# Point mutations in a nanobody and their predicted effects on target binding

The target is a bacterial dinitrogenase iron-molybdenum cofactor biosynthesis domain-containing protein.

Target sequence: MPMRVAIPDWDGHVSPVLDNANRCLLIEIEDGSVIGRETVVLAEGSPSSRALQLVKLRVDVLICCTITHALEAAIASHGVRVIRHICGSVKEVIDAFTVGGMIPQGFIMPGCLRRHREWEPPPE

Starting nanobody (VHH), numbered sequentially along the chain: QVQLQESGGGLVQPGGSLRLSCAASGSDFSDLILGWYRQPPGKQREWVATIDEDGETFYADSVKGRFAISRDNAKNTVYLQMNDLKPEDTAVYYCNAVEGGKESWGQGTQVTVSS

Predicted structure:
């Protein structure tokens, strides 16, 4: 039932390119709260091999900075949601998920730091 | 597989500019995500900038507004324009290319910012 979110981690920053990331932080989110986190190792491999590693870890959402088109397609084909263009501090990304209190099913848009209500249109 | 060769490093005074180039061969350049990293003296290698397959650019906070990454797919070359250089920008700069899970690095080029 918890949502599992993967964030590739390179020395405390979101890995600039997912394709060569060796580590991910996995966070579990339930009822808008982070209820768990762990660091896992990602093995080198083809796009299909790396996509299967994320599926095996039961990842629902992958947050990354950049990702090649080939790897993104492979990951998305398994039903994993990919959120791109999120770069910088892993701590700030996690804080963005938690700053607004309860996190509704769905997402928080980094950089805006606003809570989304599930029926409300996006901010201007 | 992908071969990368940097050029354009050197000694420059604070406030000066340099343009780094990195020529790539051995792969379809348009399929590469390209980046620049640097290793300051006595520190770990750190990310500087990335340009993806679609030309979208991303920067570390420390260089945003001063550095610009660009790519020329016709010349198989990625560039880093470095403006308003500071002593803390002193480092060996490395070109990086990623293609579908494969990573390649250049040999590095020294940038020294000193008065």
């Amino acid at each position: 039932m918890p949502m599992r979110v993967a964030i590739p981690d390179w020395d405390g920053h979101v890995s600039p390119v997912l394709d060569n990331a060796n580590r991910c932080l996995l966070i579990e989110i339930e009822d808008g709260s982070v209820i768990g986190r762990e660091t896992v190792v990602l093995a080198e491999g083809s796009p299909s091999s790396r996509a299967l590693q994320l599926v095996k870890l039961r990842v629902d959402v992958l947050i990354c900075c950049t990702i090649t088109h080939a790897l993104e397609a492979a990951i998305a084909s398994h039903g994993v949601r990919v959120i791109r263009h999120i770069c910088g501090s892993v701590k700030e990304v996690i804080d963005a998920f938690t700053v607004g209190g309860m996190i509704p099913q769905g997402f928080i848009m980094p950089g805006c730091l606003r809570r989304h209500r599930e029926w409300e249109p996006p901010p201007e | 597989q992908v071969q990368l060769q940097e050029s354009g490093g050197g000694l420059v005074q604070p406030g000066g500019s340099l343009r780094l180039s990195c020529a790539a061969s051995g792969s379809d350049f348009s399929d590469l995500i390209l980046g620049w990293y640097r290793q300051p003296p006595g520190k770990q290698r750190e990310w500087v900038a990335t340009i993806d397959e679609d030309g979208e650019t991303f920067y570390a906070d420390s260089v945003k507004g001063r550095f610009a990454i660009s790519r020329d797919n016709a010349k198989n070359t990625v560039y880093l324009q470095m403006n308003d250089l500071k002593p803390e920008d002193t480092a060996v700069y490395y070109c990086n290319a990623v293609e579908g899970g494969k990573e390649s690095w250049g040999q590095g080029t020294q940038v020294t910012v000193s008065s």

All structures and binding effects described here are computed predictions, not experimental measurements.

## Round 1: I33L

Binder I33, in CDR1, rests against target V17, T66, I67 and T68, and is changed to its isomer leucine. The bottom line on I33L is that predicted binding is essentially unaffected.

Leucine reaches the same residues, although binder E53 loses contact with target T68. This patch appears to accept either branching pattern. The parent sequence keeps I33.

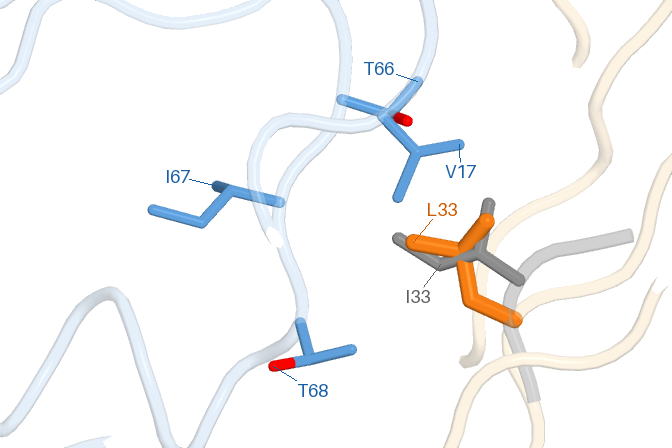
I33L beside target V17, T66, I67 and T68, with the old side chain in gray, the new one in orange and target residues in blue. Each close-up shows one of several predicted models, with close polar atoms joined by dashes; the text counts only contacts that most of the models share.

## Round 2: E56D and G100A

Binder E56, in CDR2, only grazes target H85, while G100, in CDR3, brushes target D19, P47 and T68. In silico, the affinity of the E56D/G100A variant improves greatly, and it becomes the parent sequence.

The shorter D56 lies against H85 and hydrogen-bonds to it, and the new methyl group of A100 meets P47. A better-placed carboxylate and a small nonpolar contact could each help, but their contributions cannot be separated.

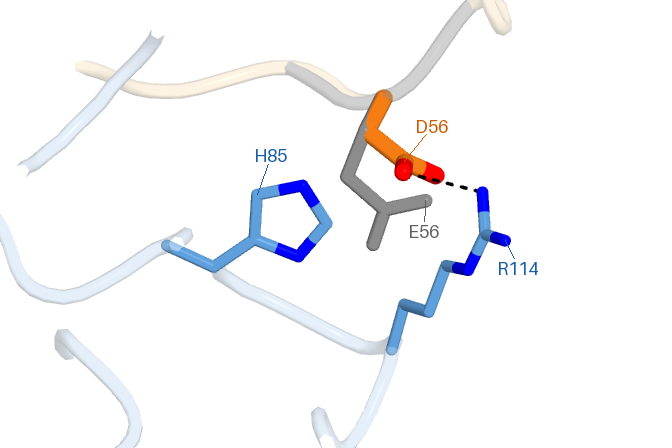
E56D with target H85 and R114, the old binder superimposed on the new pose.

## Round 3: D28I

Binder D28, in CDR1, has no stable contact with the target. Swapping in isoleucine is predicted to leave a probably weaker binder, so D28 stays.

I28 does not engage the target either, yet the nanobody docks differently. Local contacts do not explain the result, though an altered loop conformation is one possibility.

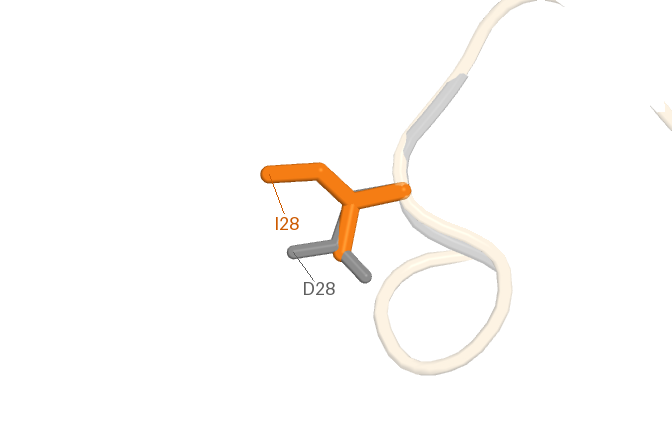
D28I, with the old binder superimposed on the new pose and no target residue near enough to draw.

## Round 4: T57A

Binder T57, in CDR2, makes no lasting target contact and is trimmed to alanine. Variant T57A behaves as an improved binder in the prediction and is carried forward.

A57 also stays clear of the target, so no direct contact accounts for the gain. The effect may be indirect, through the way CDR2 presents its neighboring side chains.

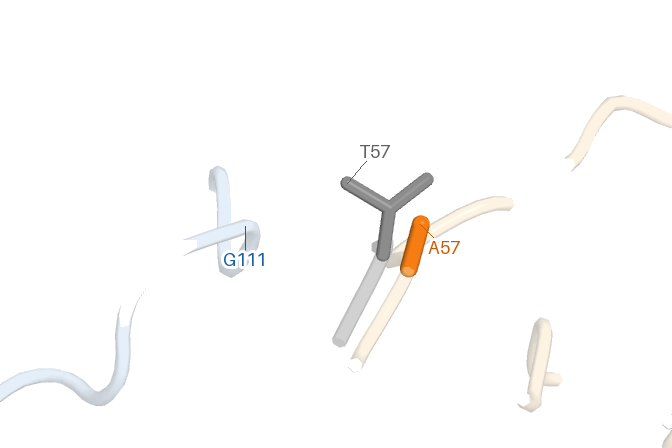
T57A with target G111.

## Round 5: D54S and D56Y

In the current parent sequence, CDR2 residue D54 hydrogen-bonds to target H69 and forms a salt bridge with target R84, while D56 now only skims target H85. Once D54S and D56Y are in the sequence, expected affinity is lower, and neither is kept.

The binder adopts a different pose, with S54 disengaged and Y56 against target S46. Losing negative charge near R84 is a plausible cause, but the bulky tyrosine may also contribute.

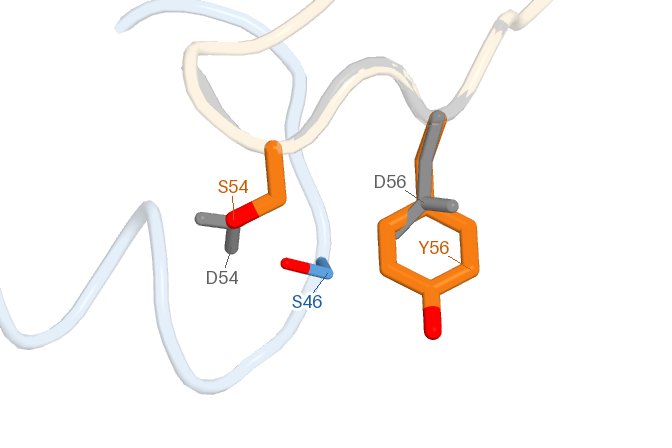
D54S and D56Y with target S46, the old binder overlaid on the new pose.

## Round 6: A100L

Binder A100, in CDR3, sits against target P47 and is enlarged to leucine. Upon A100L, the complex is predicted to form far less readily, so alanine remains.

L100 still contacts P47 and gains no other partner. The site probably has room for a methyl group but accommodates a larger, branched side chain poorly.

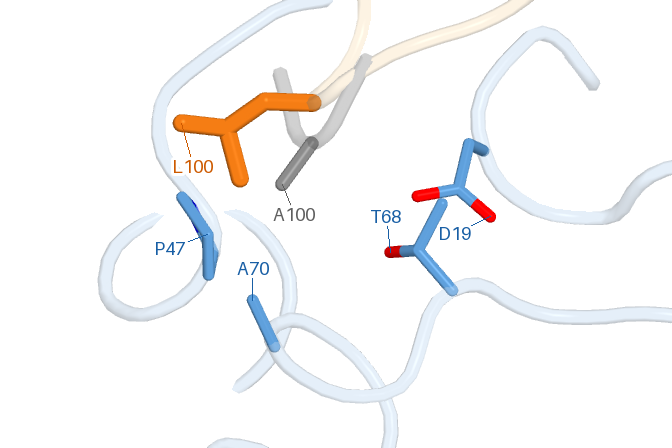
A100L with target D19, P47, T68 and A70.

## Round 7: F58L

The aromatic ring of binder F58, in CDR2, covers target C65, T66, H85 and C87. The net result of F58L is improved predicted binding, and the mutation joins the parent sequence.

L58 keeps C65, H85 and C87, gives up T66 and reaches target C112. Binder D52 also gains a salt bridge with target R84. A smaller, more flexible side chain may fit this cysteine-rich surface better than a flat ring, letting the nearby charges pair.

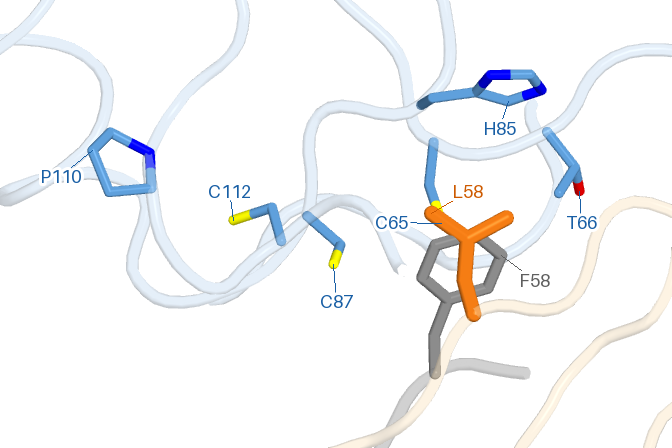
F58L with target C65, T66, H85, C87, P110 and C112.

## Round 8: T50V

Binder T50, in CDR2, touches target T66, and valine replaces its hydroxyl with a methyl group. In silico, the T50V variant's affinity is on par with that of the parent sequence, which is retained.

V50 makes the same contact. The two residues are nearly identical in shape, which suggests that fit matters more here than the hydroxyl does.

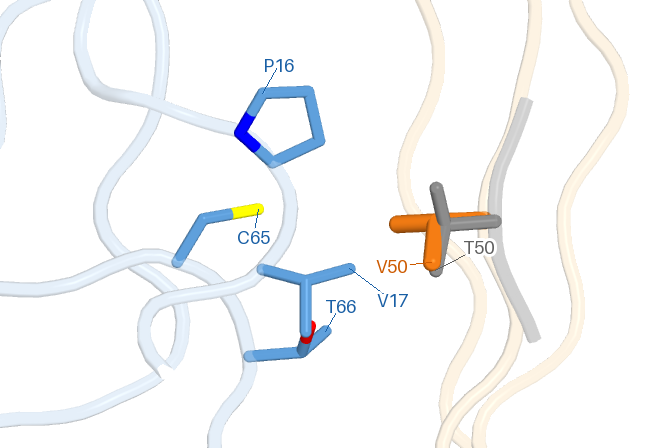
T50V with target P16, V17, C65 and T66.

## Round 9: D52W

Binder D52, in CDR2, lies against target T66, forms a salt bridge with R84 and hydrogen-bonds to H85. Swapping in tryptophan is expected to make the nanobody a far weaker binder, and the mutation is dropped.

No reliable pose emerges, so contacts cannot be assigned to W52. The indole removes the charge that pairs with R84 and is probably too large for this polar site.

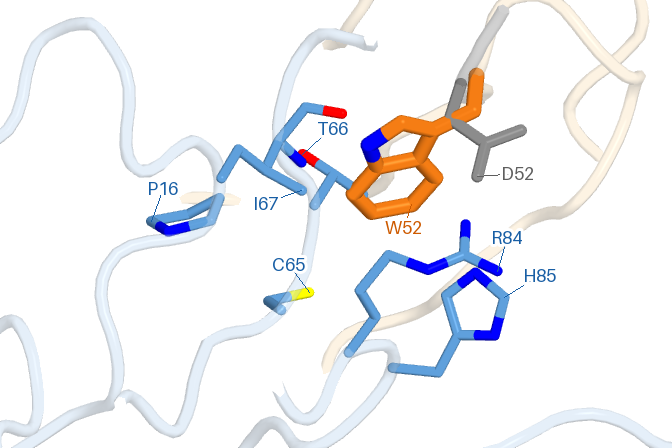
D52W placed on the earlier design's pose, with target P16, C65, T66, I67, R84 and H85.

## Round 10: D54G

Binder D54 links CDR2 to target H69 and R84, and glycine removes its side chain. With D54G in the sequence, computed affinity is lower, so the aspartate stays.

G54 has no stable target contact, and the pose shifts. Binder D52 loses its contact with target T66 and its hydrogen bond to H85, and binder W47 parts from target W10. D54 thus seems to help position its neighbors, consistent with round 5, although glycine's flexibility may add to the loss.

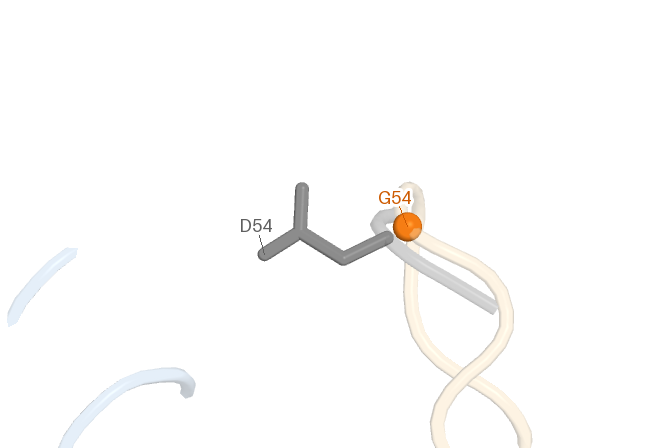
D54G, with the old binder overlaid on the new pose and no target residue close enough to show.

## Round 11: D52H and D56L

In CDR2, binder D52 engages target T66, R84 and H85, and binder D56 leans on H85. Upon mutation to H52 and L56, the modelled complex forms far less readily, and both aspartates are retained.

The variant docks differently: H52 hydrogen-bonds to target S49 and the backbone of E44, while L56 just grazes target S46. Removing both carboxylates probably releases CDR2 from the R84/H85 region, though this round cannot apportion the loss between them.

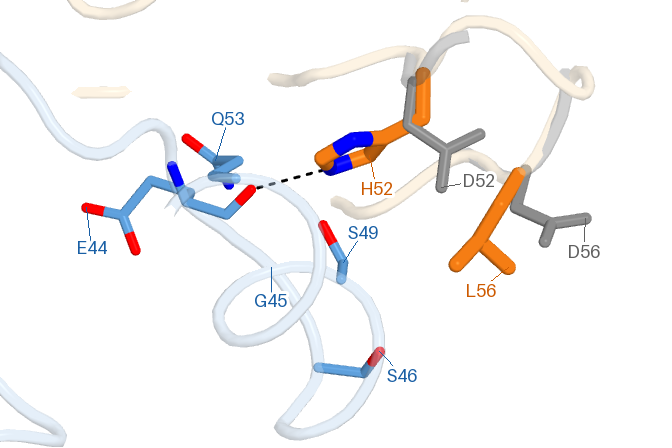
D52H and D56L with target E44, G45, S46, S49 and Q53, the old binder superimposed on the new pose.

## Round 12: T50I

Binder T50, the CDR2 neighbor of target T66, is now changed to isoleucine. The bottom line on T50I is poorer predicted binding, and threonine stays.

I50 touches target P16 as well as T66, while binder W47 loses target W10. Because valine is tolerated, extra bulk is a likelier cause than the missing hydroxyl. An added contact need not mean a better fit.

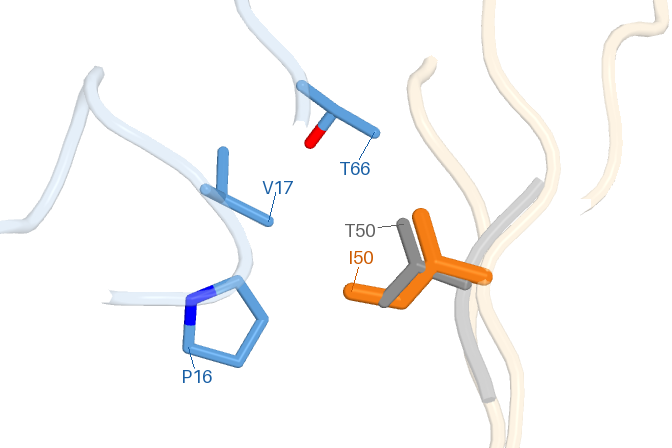
T50I with target P16, V17 and T66.

## Round 13: Y59F

Binder Y59, in CDR2, has no persistent target contact, and phenylalanine removes its hydroxyl. Variant Y59F is predicted to behave much like the parent sequence, which remains unchanged.

F59 makes only glancing contact with target C87, and the hydroxyl appears dispensable. Binder W47 again loses target W10, so that loss alone is unlikely to explain round 12.

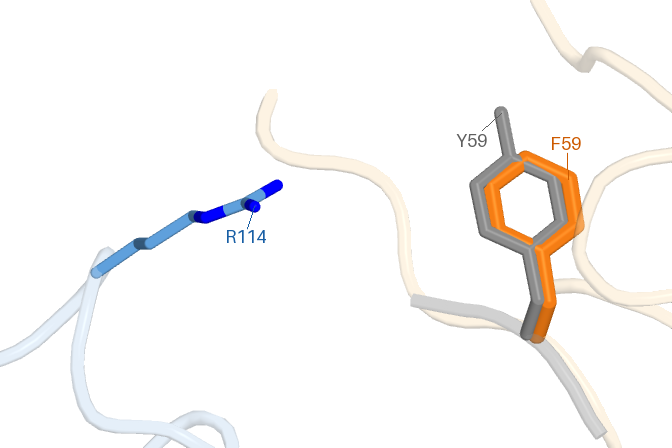
Y59F with target R114.

## Round 14: D52L

Binder D52, which ties CDR2 to target T66, R84 and H85, is replaced by the similarly branched but nonpolar leucine. In silico, the D52L variant's affinity falls far below that of the parent sequence, and it is discarded.

As with tryptophan, no dependable pose is found. Since a much smaller replacement also fares badly, the carboxylate's polar interactions are probably what this position requires.

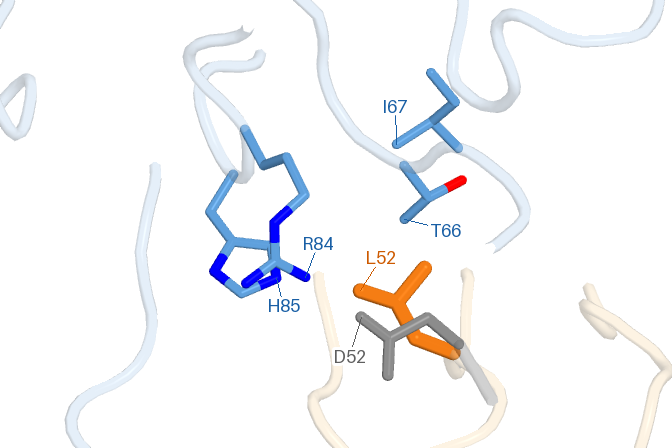
D52L placed on the earlier design's pose, with target T66, I67, R84 and H85.

## Round 15: E53D

Binder E53, in CDR2, lies along target T68 and H69 and hydrogen-bonds to the H69 backbone. Swapping in aspartate is predicted to leave a much weaker binder, so glutamate is kept.

D53 still touches and hydrogen-bonds to H69, but the backbone bond and the T68 contact are gone. With charge unchanged, the likely cause is reach, as aspartate is one methylene group shorter.

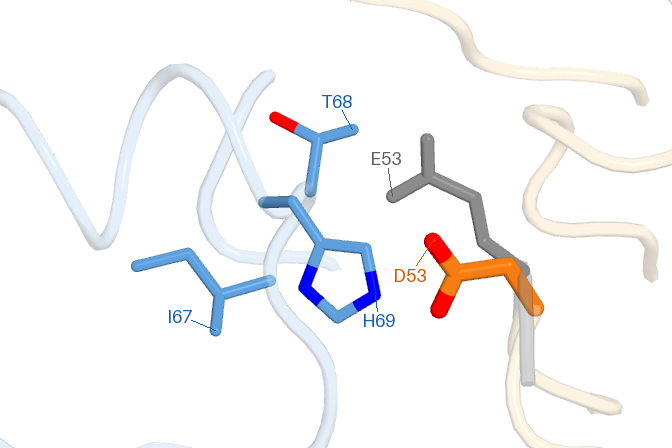
E53D with target I67, T68 and H69.

## Round 16: E53S and A57Y

Both mutations lie in CDR2, where binder E53 contacts target T68 and H69 and binder A57 has no regular partner. Variant E53S/A57Y behaves as a severely compromised binder in the prediction and is not adopted.

S53 scarcely reaches H69, while Y57 meets P122 near the target's C terminus. Loss of the glutamate's backbone hydrogen bond would agree with round 15, but an effect of the tyrosine cannot be excluded.

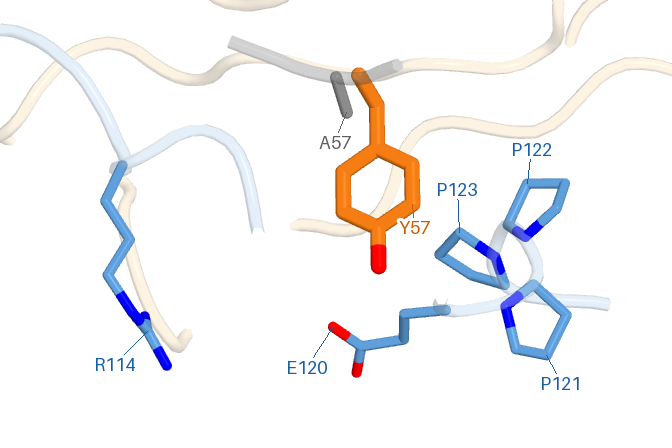
A57Y with target R114, E120, P121, P122 and P123.

## Final design and target preferences

The best design carries E56D, T57A, F58L and G100A. It is predicted to bind far better than the starting nanobody, and its interface is modelled with confidence.

Final sequence: QVQLQESGGGLVQPGGSLRLSCAASGSDFSDLILGWYRQPPGKQREWVATIDEDGDALYADSVKGRFAISRDNAKNTVYLQMNDLKPEDTAVYYCNAVEAGKESWGQGTQVTVSS

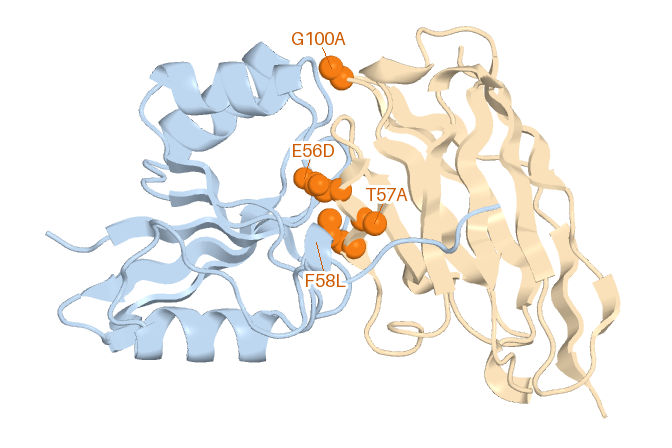
The final complex, with the target in pale blue, the binder in pale orange and side chains that differ from the start as orange spheres.

The predictions favor an acidic CDR2 facing target H69, R84 and H85. Binder D52 pairs with R84 and H85, D54 bridges H69 and R84, and position 53 appears to need glutamate's length to reach the H69 backbone. Aspartate is also carried at 56, although it is never tested alone.

Around these charges, the predictions favor modestly sized binder side chains: leucine over phenylalanine at 58 against the target's cysteines, threonine or valine at 50, isoleucine or leucine at 33, and alanine at 57 and 100. Binder Y37, W47, V98 and E103 also contact the target, mainly from W10 to N20, but their preferences are untested.

The changes to avoid, according to the predictions, are removing the carboxylate at binder position 52 or 54, shortening E53, and adding bulk at 50 or beyond alanine at 100.